Engineer: The target is a nonstructural protein from Microvirus sp., with this sequence: MIYNVYVVYDKVAEEAGPPFTAVNDAVAQRMFAQMNIPLSLRSEYDLVRVAFYDSKDMLLSPDSPYCLTQKGKEDSDE

The starting design is a 69-residue minibinder: SEERAEIVKAVIEIGRDIRDAARRGEISDDEAEALFEELRNYLEREHPDNESAFMALDLAMRRFRAALQ

Folding the sequences together gives this model.
């Protein structure tokens, strides 16, 4: 199957944390919401999809980094 | 969005399937190249703004060509 790969990007530090996987953006957003980030600081972080992982051949494919916390705020729901 | 990601995943899966079919001898190397070009034509027509899908296609083609050696 193809997993999505994400990072949490700290806009103040201008650096991402370690990557993690989720099966889709909704699961990743739930994981992000459950992180121990104080509510007053959450706007300093972005959830970014950076790659795809194919578990059948163990190969990664890069994404053009896609921000879910800003781009997802009105994706028009096509 | 999820729709854009689903197109990229499809490209990754199709690219793997083409590579594996050629490796098993089910299609020729020329037939595999033609399938990659058909996929490129599809993306240019239906998803021209999906940068990640084109990146995935280019990578899949590179991986296929590397496996020929």
């Amino acid at each position: 199957m193809i997993y999505n790969v994400y990072v949490v990007y700290d806009k103040v530090a201008e650096e991402a944390g370690p990557p993690f996987t989720a099966v889709n953006d909704a699961v990743a957003q739930r994981m992000f919401a459950q992180m121990n980030i104080p509510l007053s600081l959450r706007s300093e972080y972005d959830l970014v999809r950076v790659a795809f992982y194919d578990s059948k051949d163990m190969l990664l494919s890069p994404d053009s980094p896609y921000c879910l916390t800003q781009k997802g705020k009105e994706d028009s729901d096509e | 969005s999820e729709e854009r990601a689903e197109i990229v995943k499809a490209v990754i899966e199709i690219g793997r399937d083409i590579r594996d079919a050629a490796r098993r001898g089910e299609i020729s190397d020329d037939e595999a190249e033609a399938l990659f070009e058909e996929l490129r034509n599809y993306l240019e027509r239906e998803h021209p703004d999906n940068e990640s899908a084109f990146m995935a296609l280019d990578l899949a083609m590179r991986r296929f060509r590397a496996a020929l050696q």

Where does it sit?

Analyst: All structures and binding effects discussed here are computed predictions, not measurements. The binder lies across target strands and their neighboring loops. Its helix 1 covers target Ile2 and Phe52 and reaches polar residues including Asn4, Asp25, Asp54 and Asp57. Its helix 3 follows the target from Leu59 to Ser64. Each variant is compared with the reference, meaning the best design so far.

Engineer: What does S52E do in helix 3?

Analyst: It is predicted to be neutral, so the reference stays. Binder Ser52 hydrogen-bonds to target Asp63 and the backbone of Ser64. Glutamate gives up those bonds, rests against Ser64 and brings its negative charge near Asp63. Binder Glu51 also loses its hydrogen bond to target Ser64. The contacts don't explain why this costs so little.

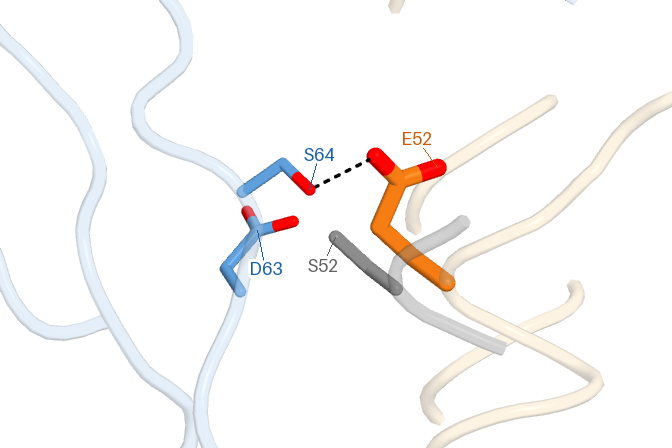
S52E beside target Asp63 and Ser64, with the old side chain in gray, the new one in orange and target residues in blue. These views use one predicted model apiece and draw its polar contacts as dashes; the text follows the consensus of the predictions, so the two can differ.

Engineer: And R16N, in helix 1?

Analyst: That variant is predicted to bind far more weakly and is dropped. Binder Arg16 forms a salt bridge with target Asp54 and lies against Lys56, despite their like charges. With the short, uncharged asparagine, the binder cannot be placed reliably, which suggests that the arginine helps anchor it.

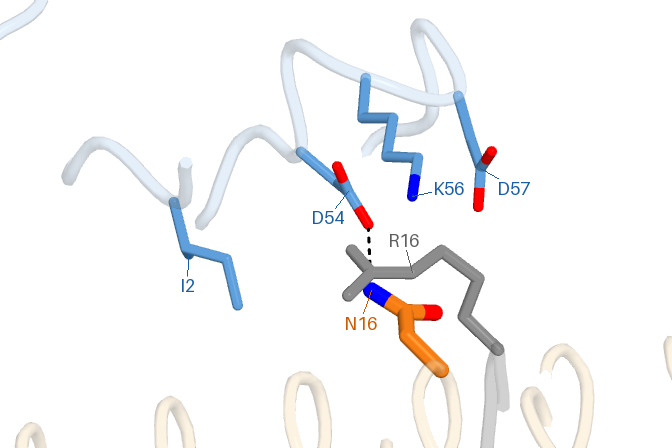
R16N with target Ile2, Asp54, Lys56 and Asp57.

Engineer: How does R4Q fare in the same helix?

Analyst: The modelled interface is about as good as before, so binder Arg4 stays. Neither arginine nor glutamine makes a consistent contact with the target here, which probably explains why removing the charge matters little.

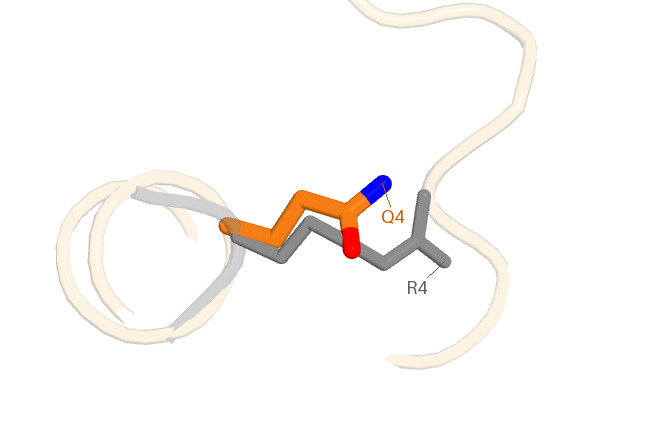
R4Q, with no target residue near enough to be drawn.

Engineer: What about R63Q, in helix 3?

Analyst: The calculation disfavors it, and it is not kept. Binder Arg63 rests on target Leu59 and hydrogen-bonds to the backbone of Leu60. Glutamine keeps the Leu59 contact but loses the bond, plausibly because it is shorter. A new contact between binder Ile12 and target Asp54 does not appear to compensate.

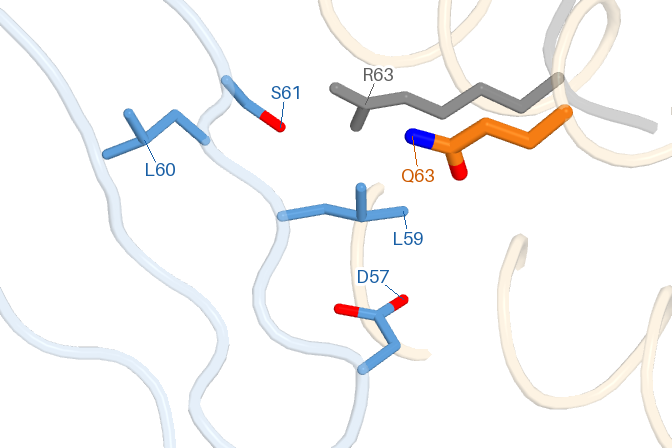
R63Q with target Asp57, Leu59, Leu60 and Ser61.

Engineer: What happens with A5E, in helix 1?

Analyst: The modelled interface improves, and this variant becomes the reference. Binder Ala5 touches target Phe52, whereas glutamate hydrogen-bonds to target Asn4 and lies against Asn24 and Asp25. Reaching this polar patch seems to outweigh both the like charge of Asp25 and some losses along helix 3, including the bond from binder Ser52 to the backbone of target Ser64.

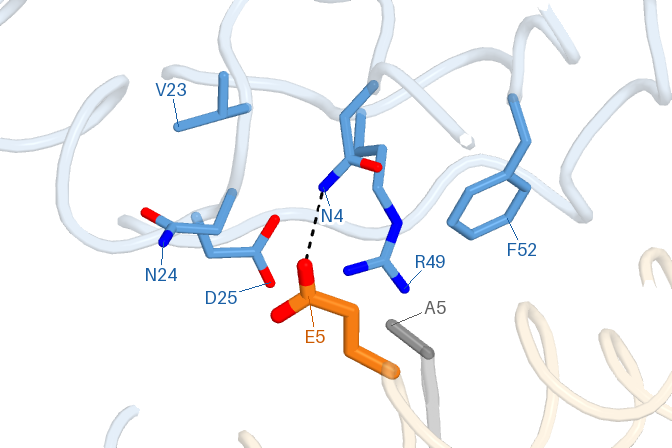
A5E with target Asn4, Asn24, Asp25 and Phe52.

Engineer: With Glu5 in place, what does R16E do?

Analyst: It is predicted to be strongly deleterious and is discarded. In this reference, binder Arg16 lies along target Asp54, Lys56 and Asp57, still salt-bridged to Asp54. The glutamate variant has no dependable bound arrangement. A likely reason is that it removes the arginine's pairing and puts an acid beside the target's aspartates.

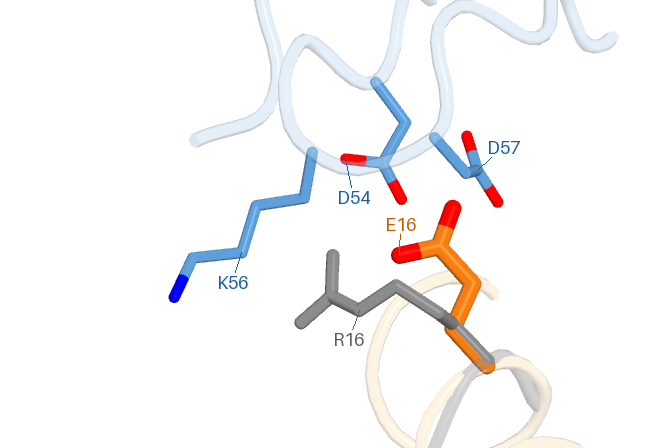
R16E laid onto the earlier design's pose, with target Asp54, Lys56 and Asp57.

Engineer: And R16K?

Analyst: Predicted binding is much weaker here too, so Arg16 stays. Lysine keeps the positive charge, yet the binder's placement becomes uncertain. Taken with the asparagine and glutamate variants, this suggests that charge alone is insufficient. Target Asp54 and its neighbors may need arginine's reach and its flat, hydrogen-bonding guanidinium group.

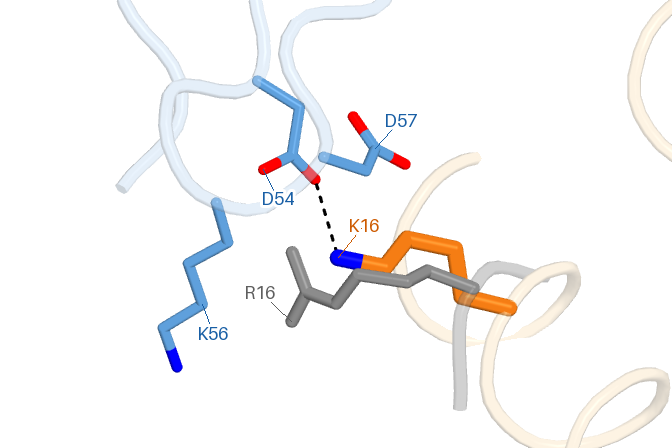
R16K with target Asp54, Lys56 and Asp57.

Engineer: How about K9M, also in helix 1?

Analyst: It is heavily disfavored by the calculation and set aside. Binder Lys9 lays its carbon chain against target Ile2 and Phe52, and hydrogen-bonds to target Asn4 and the backbone of Val23. Methionine offers a similar nonpolar chain, but no convincing complex emerges. The missing amino group, which donates those bonds, is the probable cause.

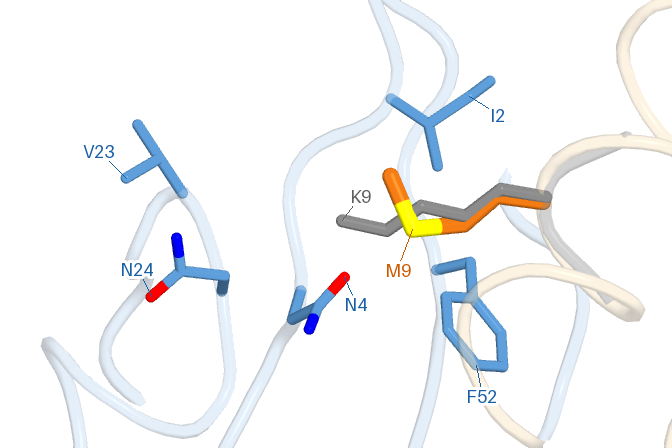
K9M laid onto the earlier design's pose, with target Ile2, Asn4, Val23 and Phe52.

Engineer: What does R4N give?

Analyst: It is predicted to be harmless but no better, leaving the reference unchanged. Binder Arg4 now touches target Tyr66. The asparagine keeps that contact and adds a hydrogen bond to target Arg49, with no evident benefit. An added bond may only repay the cost of taking polar groups out of water.

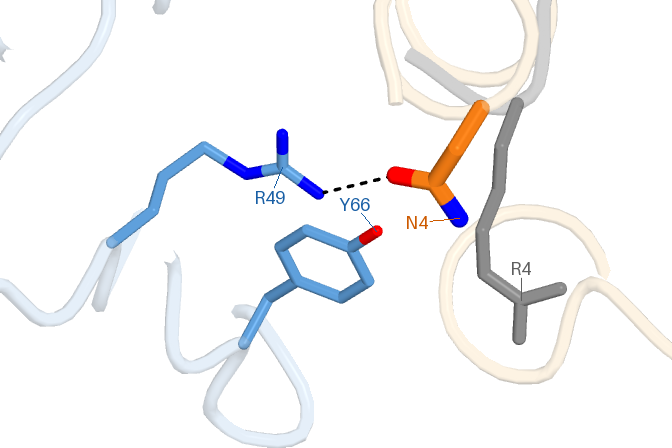
R4N with target Arg49 and Tyr66.

Engineer: And E13P, within helix 1?

Analyst: The modelled interface deteriorates, so binder Glu13 stays. Both glutamate and proline touch target Ile2, and binder Ile12 gains a contact with target Asp54, so the contacts don't account for the loss. Proline lacks the backbone hydrogen that a helix uses for bonding, and it may strain the stretch carrying binder Lys9 and Arg16.

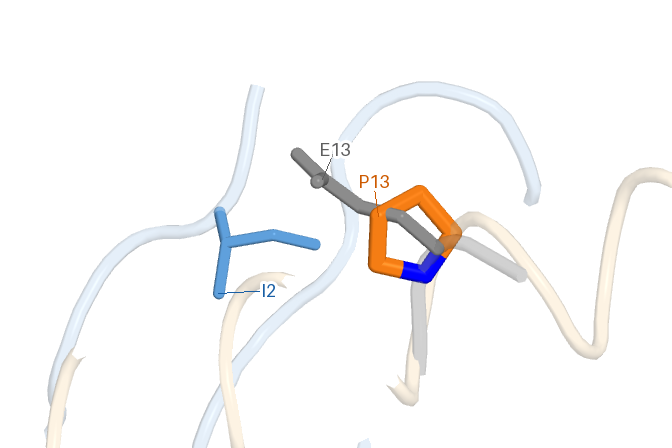
E13P with target Ile2.

Engineer: What is the effect of M55R, in helix 3?

Analyst: This variant is predicted to bind more tightly and becomes the reference, with Glu5 retained. Binder Met55 simply rests against target Asp63 and Ser64. Arginine forms a salt bridge with Asp63 and a hydrogen bond to Ser64, apparently a better match for this acidic, polar loop. The gain comes even though binder Arg4 loses contact with target Tyr66, and binder Glu51 no longer nestles against target Ser64.

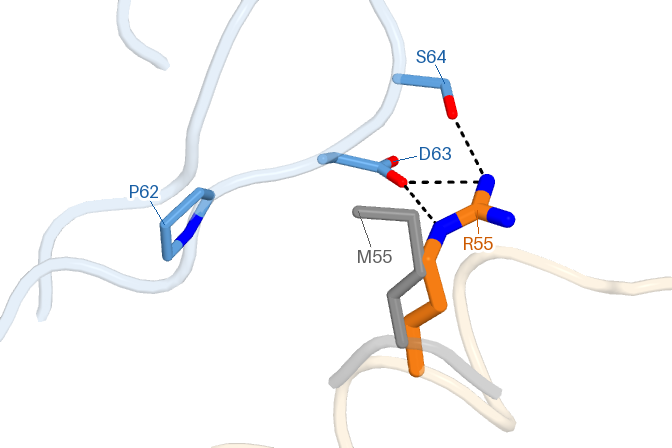
M55R with target Pro62, Asp63 and Ser64.

Engineer: How does R4Q fare on this background?

Analyst: This time it is predicted to be beneficial, and it joins Glu5 and Arg55 in the reference. Binder Arg4 has no stable target contact, and glutamine only grazes target Glu74. Elsewhere, binder Glu5 gains a hydrogen bond to the backbone of target Asp25, while binder Arg55 loses its bond to target Ser64. The benefit may therefore be indirect. Since the same change is neutral in the starting design, its value seems to depend on the surrounding sequence.

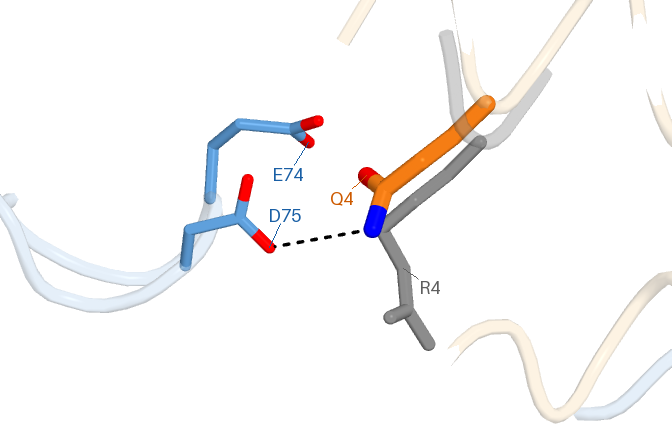
R4Q with target Glu74 and Asp75.

Engineer: What about L59F, in the binder's helix 3?

Analyst: The modelled interface deteriorates sharply, and the change is dropped. Binder Leu59 sits against target Ser61, while phenylalanine spreads over target Leu59, Ser61 and Pro62. Binder Ile12 also reaches target Ser61, and binder Arg55 regains its bond to target Ser64, but binder Arg63 loses its bond to the backbone of target Leu60. The bulky ring may shift how the helix sits, giving broader contact but a poorer fit.

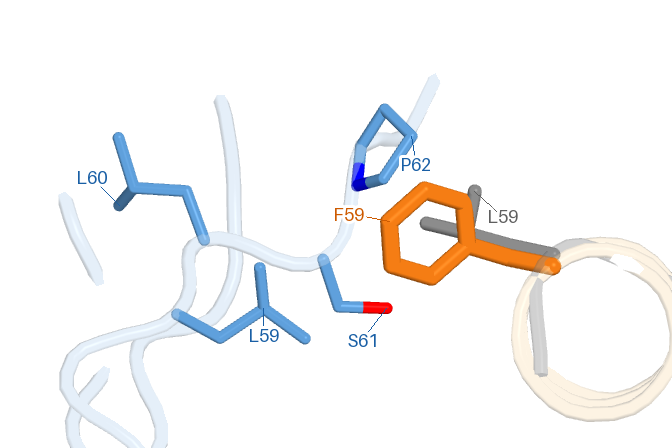
Binder L59F with target Leu59, Leu60, Ser61 and Pro62.

Engineer: And R55M, which restores the starting residue?

Analyst: The reversal is predicted to be harmful, so Arg55 stays. Methionine again lies against target Asp63 and Ser64, but the salt bridge to Asp63 is gone. Because the arginine in this reference has no hydrogen bond to Ser64, the comparison points to charge pairing as its main advantage.

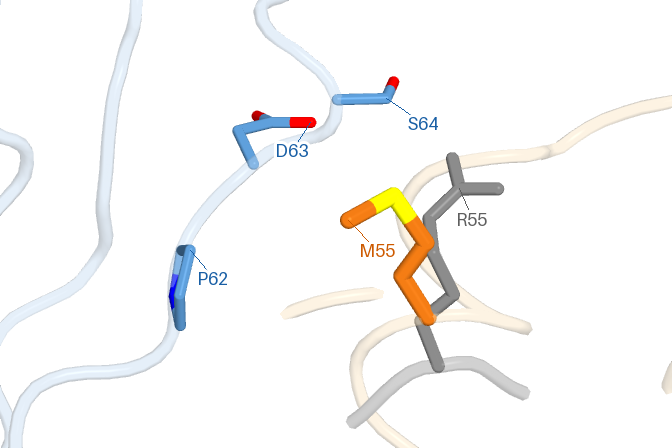
R55M with target Pro62, Asp63 and Ser64.

Engineer: What does S52Y do?

Analyst: The calculation strongly disfavors it, and serine is retained. Binder Ser52 hydrogen-bonds to target Asp63. Tyrosine instead presses against target Asp63, Ser64 and Tyr66 and bonds to the backbone of Ser64. Losing the Asp63 bond is unlikely to be the whole explanation, since S52E loses it too and is neutral in the starting design. The rigid ring may be too large here, though the contacts don't establish that.

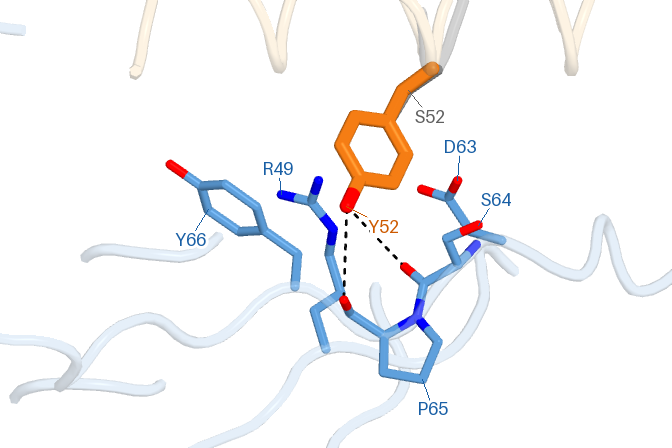
S52Y with target Asp63, Ser64, Pro65 and Tyr66.

Engineer: How does R63A turn out?

Analyst: It is predicted to bind more weakly and is not carried forward. Alanine only brushes target Leu59 and cannot make arginine's hydrogen bond to the backbone of target Leu60. Binder Arg55 recovers its bond to target Ser64, apparently without making up the difference. As with glutamine, the result suggests that position 63 needs a long hydrogen-bond donor.

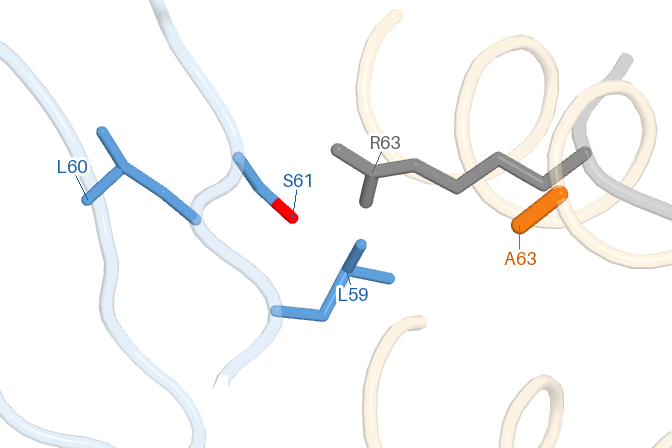
R63A with target Leu59, Leu60 and Ser61.

Engineer: Which design comes out best overall?

Analyst: The one carrying A5E, M55R and R4Q. The calculation favors it by a wide margin over the start, and its interface is predicted with confidence. Its sequence is: SEEQEEIVKAVIEIGRDIRDAARRGEISDDEAEALFEELRNYLEREHPDNESAFRALDLAMRRFRAALQ

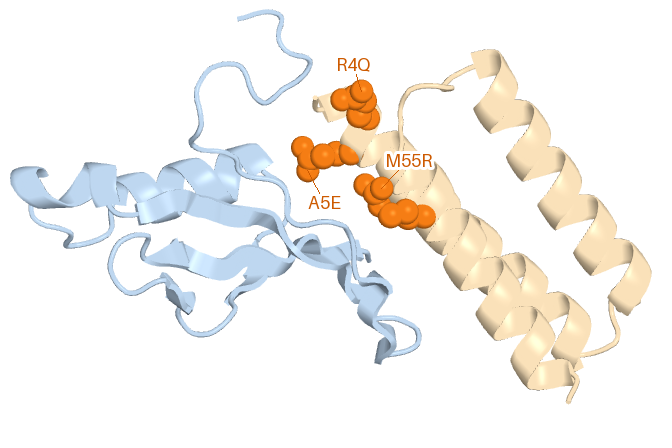
The whole final complex, with the target in pale blue, the binder in pale orange and the side chains changed by R4Q, A5E and M55R as orange spheres.

Engineer: So what does this target want from a binder?

Analyst: The predictions favor nonpolar cover for target Ile2 and Phe52, surrounded by well-placed polar groups. On helix 1, binder Val8, Ile12 and the stem of Lys9 supply that cover. Lys9 also donates hydrogen bonds, Glu5 reaches the polar patch at target Asn4, and binder Arg16 and Arg19 pair with target Asp54 and Asp57. Glutamine is favored at binder position 4 once Glu5 and Arg55 are present.

On helix 3, they favor arginine at 55 facing target Asp63, leucine at 59 against target Ser61, and arginine at 63 reaching the backbone of target Leu60. They disfavor replacing binder Arg16, even with lysine, removing the amino group of Lys9, shortening Arg63, putting proline at 13, or introducing tyrosine at 52 or phenylalanine at 59, even though those rings touch more of the target.